User: The target is a cyclophilin-like domain-containing protein from Streptococcus: MKKYLRILFIVMAVLLSACQPSQQNHIHKKVSGEKMIKVSVNNKTFKLLLNDSTAAREFQDSLPLTLKMSDVNGNEKYAVLDRDFTSNNHRAGKIHSGDLKLWAGNGLVLFYDDFSSSYSYTDLGKIVDNSGLADSLGRGSVTVTFEEEN

The starting design is a 93-residue minibinder: SRLAELLNGVDIDALSLEELVEVVQEAIALFLAELAERGETGQSAQLLAYKQDRLAQLVEHFEADPTAATEAELRRDAKNAYNDAKREYRESQ

How does it sit?

Reply: Its third helix lies across the target's Val72, Tyr78, Trp103 and Tyr119, while its fourth meets the target loop at Ser118 and Tyr119. Every structure here, like every gain, loss or unchanged result, is computed rather than measured.

User: Binder Asn80 only grazes target Asn73. What does Asn80Trp do?

Reply: It gives a predicted gain, making this variant the incumbent, the design that further edits build on. Trp80 rests against target Asn73 and Phe115, probably covering surface that asparagine leaves exposed. Binder Leu47, Arg76 and Asp84 also gain contacts.

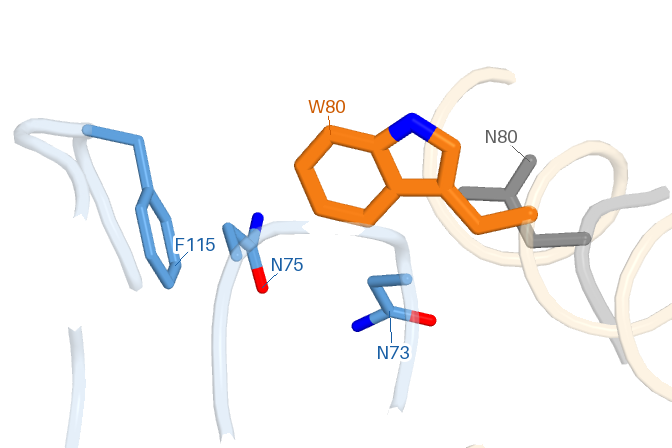
Asn80Trp, with the old side chain gray, the new one orange, and target Asn73, Asn75 and Phe115 blue. These views use one predicted model apiece and draw its polar contacts as dashes; the text counts only contacts that most of the models share.

User: Asp84Ala replaces a side chain hydrogen-bonded to target Asn73's backbone. What follows?

Reply: Predicted binding is essentially unchanged, and the incumbent stays. Alanine makes no lasting contact, suggesting that bond contributes little.

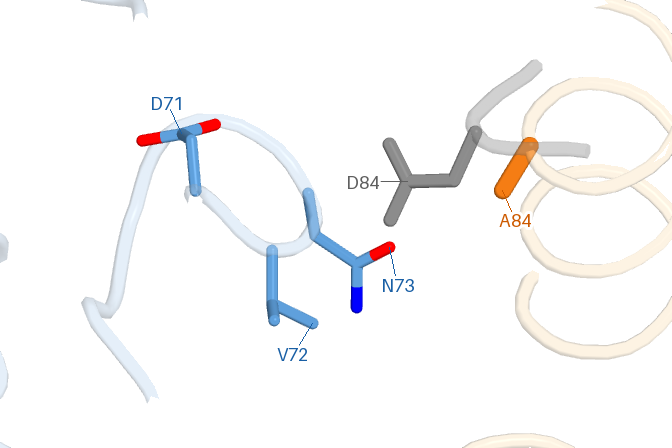
Asp84Ala beside target Asp71, Val72 and Asn73.

User: Binder Arg76 hydrogen-bonds to target Ser116's backbone. How does Arg76Lys fare?

Reply: The predicted loss is large. Lysine keeps the charge but loses the contact, so arginine's reach and hydrogen-bonding geometry probably matter.

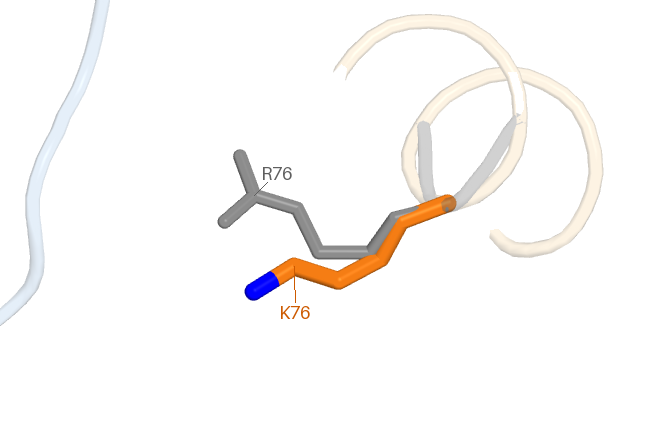
Arg76Lys, with the old binder overlaid on the new pose and no target residue near enough to draw.

User: And Arg76Glu, replacing the same partner of target Ser116?

Reply: This variant is predicted to bind more weakly. Glutamate cannot donate a hydrogen bond to a backbone carbonyl, and a new bond from binder Asp77 to target Asn73 apparently fails to compensate.

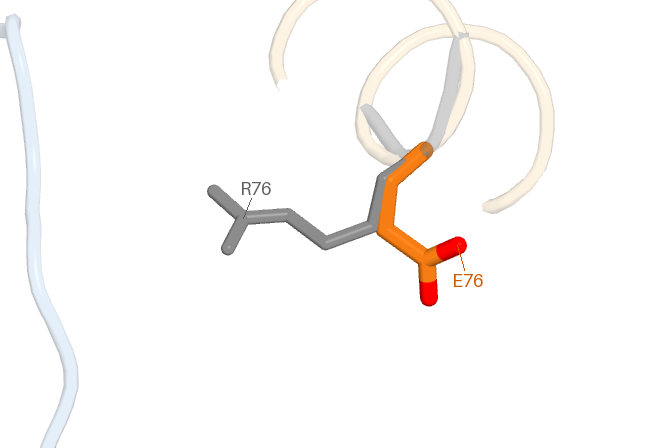
Arg76Glu, with the old binder overlaid on the new pose and no target residue within drawing range.

User: What about Glu40Asp/Leu58Met? In the binder, loop residue Glu40 has no regular target contact, and Leu58 leans on target Tyr119.

Reply: The predicted effect is positive, and both edits enter the incumbent. Asp40 stays unengaged, Met58 still meets target Tyr119, and binder Arg54 gains hydrogen bonds to target Tyr119 and Tyr121. Flexible methionine may let the helix settle, though neither edit is tested alone.

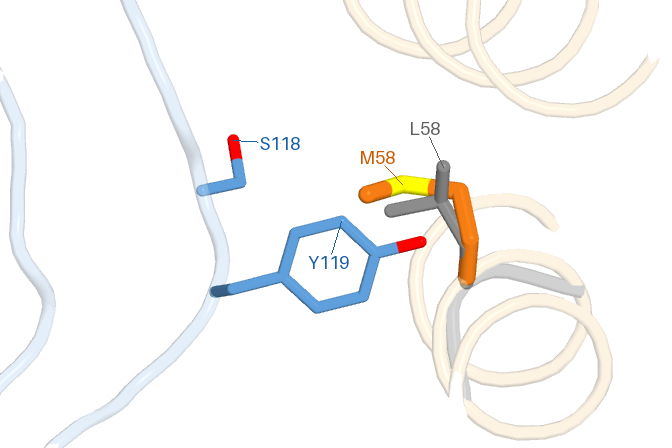
Leu58Met near target Ser118 and Tyr119, with the old binder overlaid on the new pose.

User: Consider Glu18Ala/Arg54Trp. Binder Glu18, in the second helix, is off the interface; Arg54 makes those bonds and lies against target Trp103 and Tyr119.

Reply: Together they bring a predicted loss. Ala18 remains out of contact, while Trp54 touches target Asn73 and Tyr119 but lacks both bonds and the Trp103 contact. That is the likelier cause, although the edits are not separated.

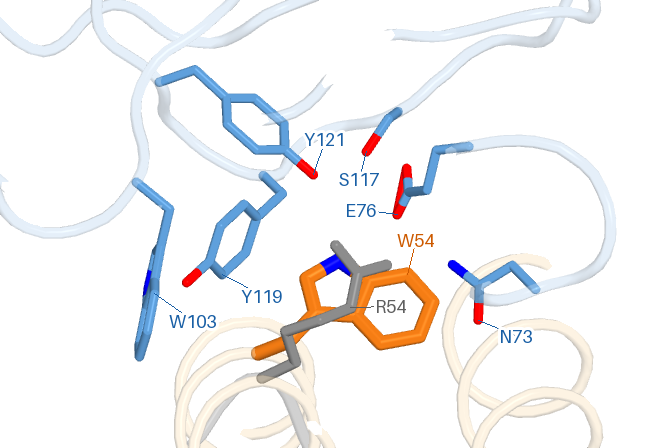
Arg54Trp among target Asn73, Trp103, Tyr119 and Tyr121.

User: Glu63Arg/Arg76Asn changes a noncontacting third-helix residue and the arginine bonded to target Ser116. What happens?

Reply: The predicted effect is negative. Neither new residue engages the target, and binder Trp80 trades target Phe115 for Gly74. Asparagine is probably too short for the backbone bond, though Arg63 may contribute.

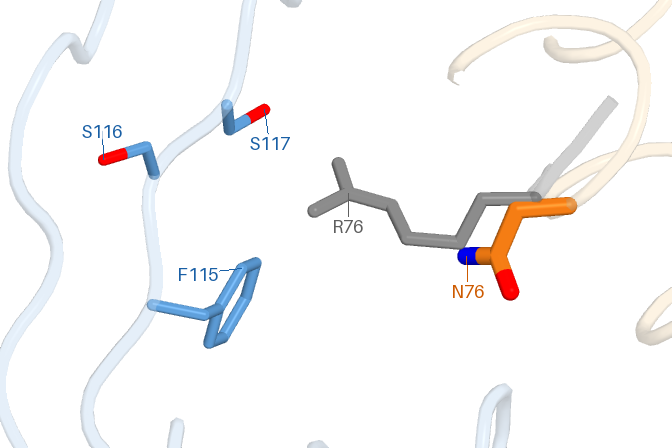
Arg76Asn near target Phe115, Ser116 and Ser117.

User: What if Trp80Asn restores the original residue, replacing the ring against target Asn73 and Phe115?

Reply: The variant is predicted to bind much more weakly. Asn80 merely brushes target Asn73, the binder shifts, and its Leu47 and Lys51 leave target Val72. The tryptophan seems to anchor the wider pose.

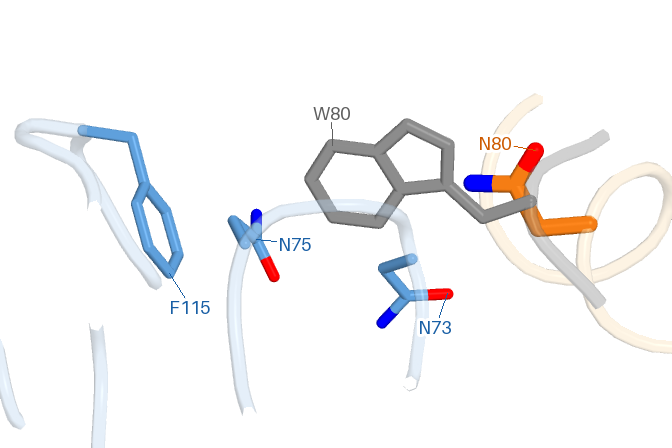
Trp80Asn beside target Asn73, Asn75 and Phe115.

User: Binder Arg87 forms a salt bridge with target Asp71 and bonds to its backbone. What comes of Arg87Tyr?

Reply: The predicted effect is neutral, so Arg87 stays. Tyrosine holds no contact, which suggests these interactions are dispensable, perhaps because water competes for them.

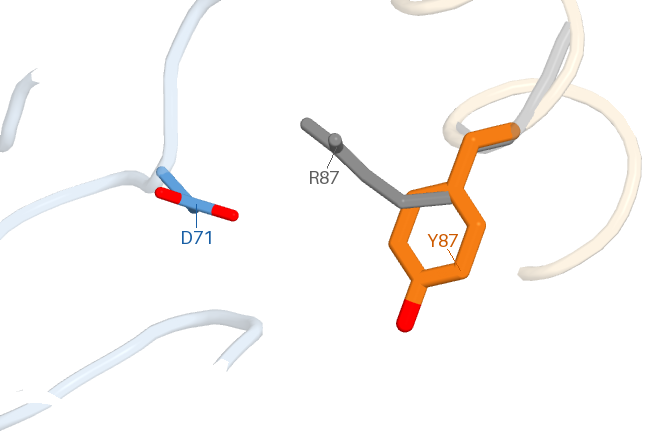
Arg87Tyr near target Asp71.

User: And Lys51His? The lysine lies against target Val72 and hydrogen-bonds to target Asn73.

Reply: There is a predicted gain, and His51 joins the incumbent. It only skims those residues, so the contacts do not explain the result. One possibility is that it avoids partly burying a positive charge.

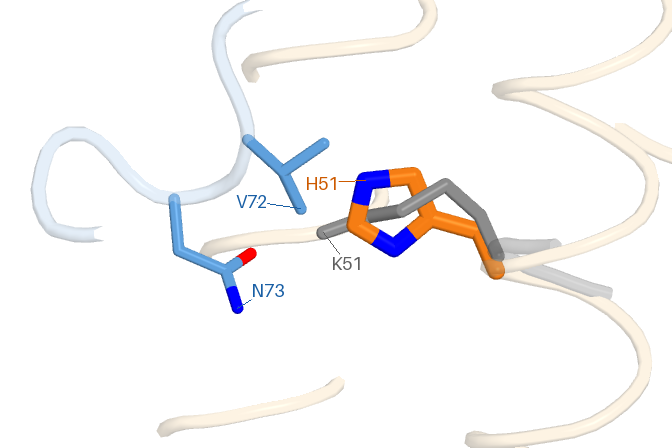
Lys51His beside target Val72 and Asn73.

User: How about Gln43Tyr/Leu55Asp? Binder Gln43 hydrogen-bonds to target Ser70, Ser141 and the Lys68 backbone, while Leu55 grazes target Tyr119.

Reply: The pair is predicted to bind more weakly. Tyr43 meets the same residues without hydrogen bonds, and Asp55 has no stable partner. The lost bonds, aspartate's poor fit in helices, or both could be responsible.

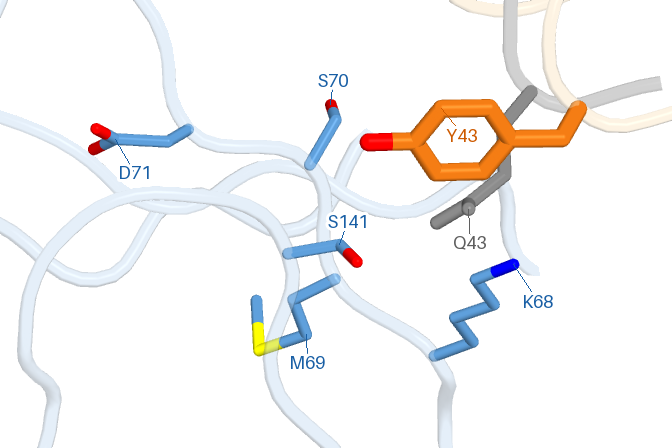
Gln43Tyr among target Lys68, Ser70 and Ser141.

User: Binder Leu47 sits on target Val72. What does Leu47Phe change?

Reply: Predicted binding stays about level, and leucine is retained. Phenylalanine reaches target Ser70 as well as Val72, so there seems to be room for a ring but little reward.

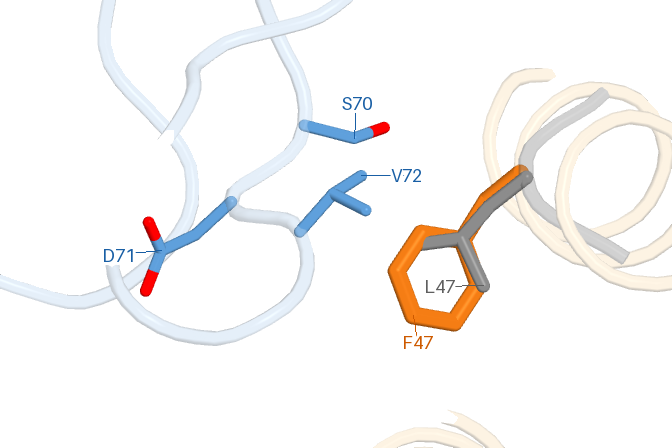
Leu47Phe beside target Ser70, Asp71 and Val72.

User: What about His51Arg, where histidine lightly touches target Val72 and Asn73?

Reply: A large predicted loss follows. Arginine hydrogen-bonds to target Asn73, but binder Gln43, Leu47 and Glu73 lose contacts. As with lysine, a long, charged side chain may be awkward beside the target's nonpolar Val72.

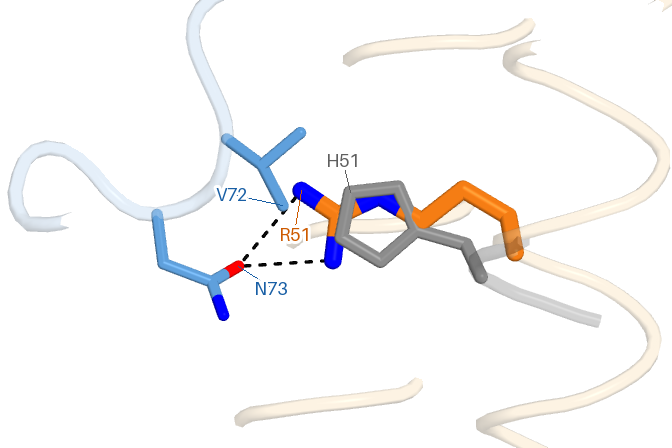
His51Arg beside target Val72 and Asn73.

User: Arg76His puts a ring in place of the arginine bonded to target Ser116. With what result?

Reply: Binding is predicted to weaken. Histidine just brushes target Asn73, and binder Asp84 and Arg87 lose their bonds to the target backbone. Like the other replacements, it apparently cannot reproduce arginine's bond.

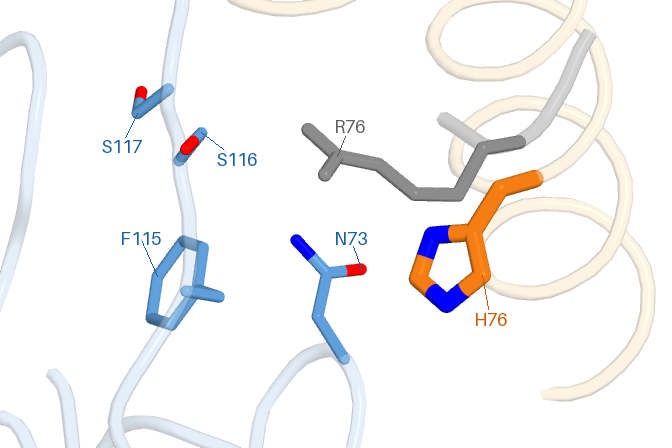
Arg76His near target Asn73, Phe115 and Ser116.

User: And Arg54Tyr, at the arginine contacting target Trp103, Tyr119 and Tyr121?

Reply: The predicted effect is strongly negative. Tyrosine bonds to target Ser117 and rests on Tyr119, but gives up Trp103 and Tyr121. Neither aromatic replacement seems able to match arginine's combination of packing and hydrogen bonding.

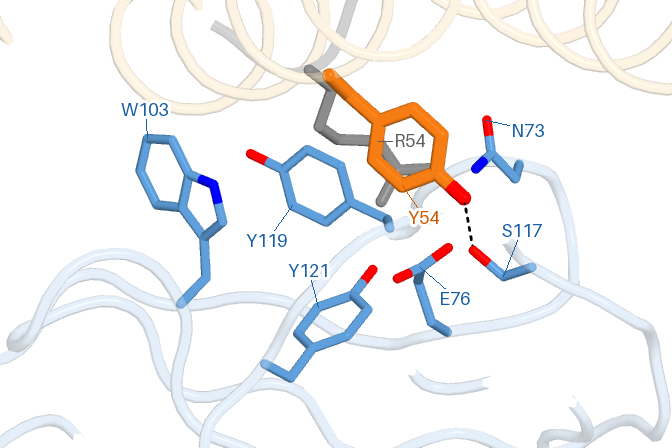
Arg54Tyr among target Trp103, Ser117, Tyr119 and Tyr121.

User: Binder Asp53 both touches and hydrogen-bonds to target Trp103. How does Asp53Leu compare?

Reply: No appreciable change is predicted, and the incumbent stands. Leucine still lies against the ring, so nonpolar contact may offset the missing bond.

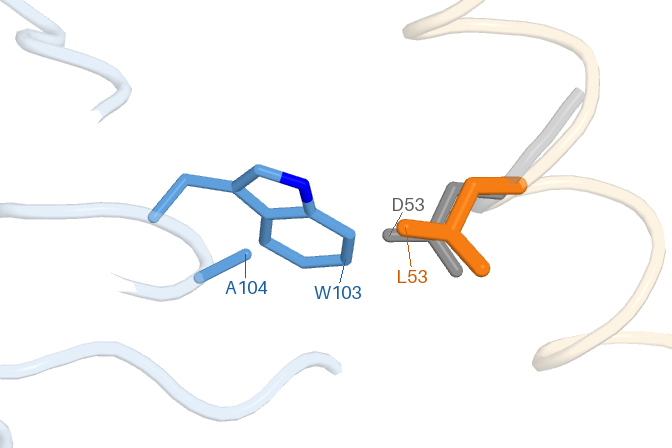
Asp53Leu beside target Trp103 and Ala104.

User: What of His51Phe/Asp84Ser? Binder His51 skims target Val72 and Asn73, and Asp84 bonds to the latter's backbone.

Reply: This variant shows a predicted loss. Phe51 presses on target Val72, Ser84 disengages, and the pose moves, costing binder Gln43 its bonds to target Ser70 and Ser141. Since alanine is tolerated at position 84, crowding by phenylalanine is the likelier, though unproven, cause.

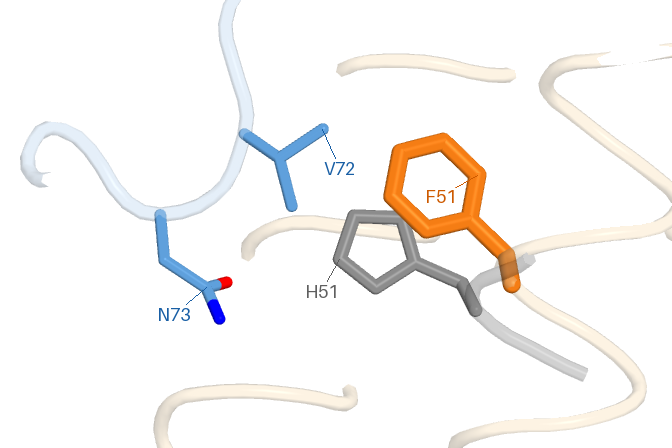
His51Phe beside target Val72 and Asn73.

User: Which design comes out best overall?

Reply: The incumbent carrying Glu40Asp/Lys51His/Leu58Met/Asn80Trp, which is predicted to bind much more tightly than the start, with a confidently modelled interface: SRLAELLNGVDIDALSLEELVEVVQEAIALFLAELAERGDTGQSAQLLAYHQDRLAQMVEHFEADPTAATEAELRRDAKWAYNDAKREYRESQ

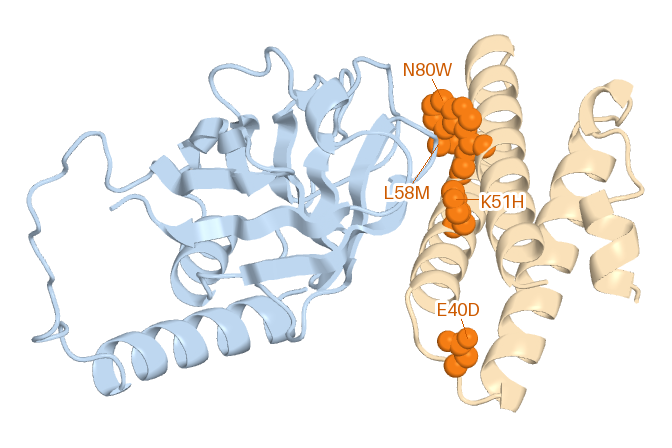
The final complex, with the target pale blue, the binder pale orange and side chains that differ from the start as orange spheres.

User: What does this target want from a binder?

Reply: The predictions favor tryptophan at binder position 80 against target Asn73 and Phe115, arginine at 76 reaching target Ser116's backbone, and arginine at 54 among target Trp103, Tyr119 and Tyr121. Histidine is preferred at 51. Methionine at 58 and hydrogen-bonding glutamine at 43 also look suitable, on evidence from paired edits only. Binder Tyr50 lies against target Val72, Glu76, Tyr78 and Trp103, but is never varied.

Binder positions 47, 53, 84 and 87 tolerate the single edits tried. The predictions argue against shrinking Trp80, replacing Arg76 even with lysine, putting aromatics at 54, or placing long cationic side chains, and perhaps phenylalanine, at 51.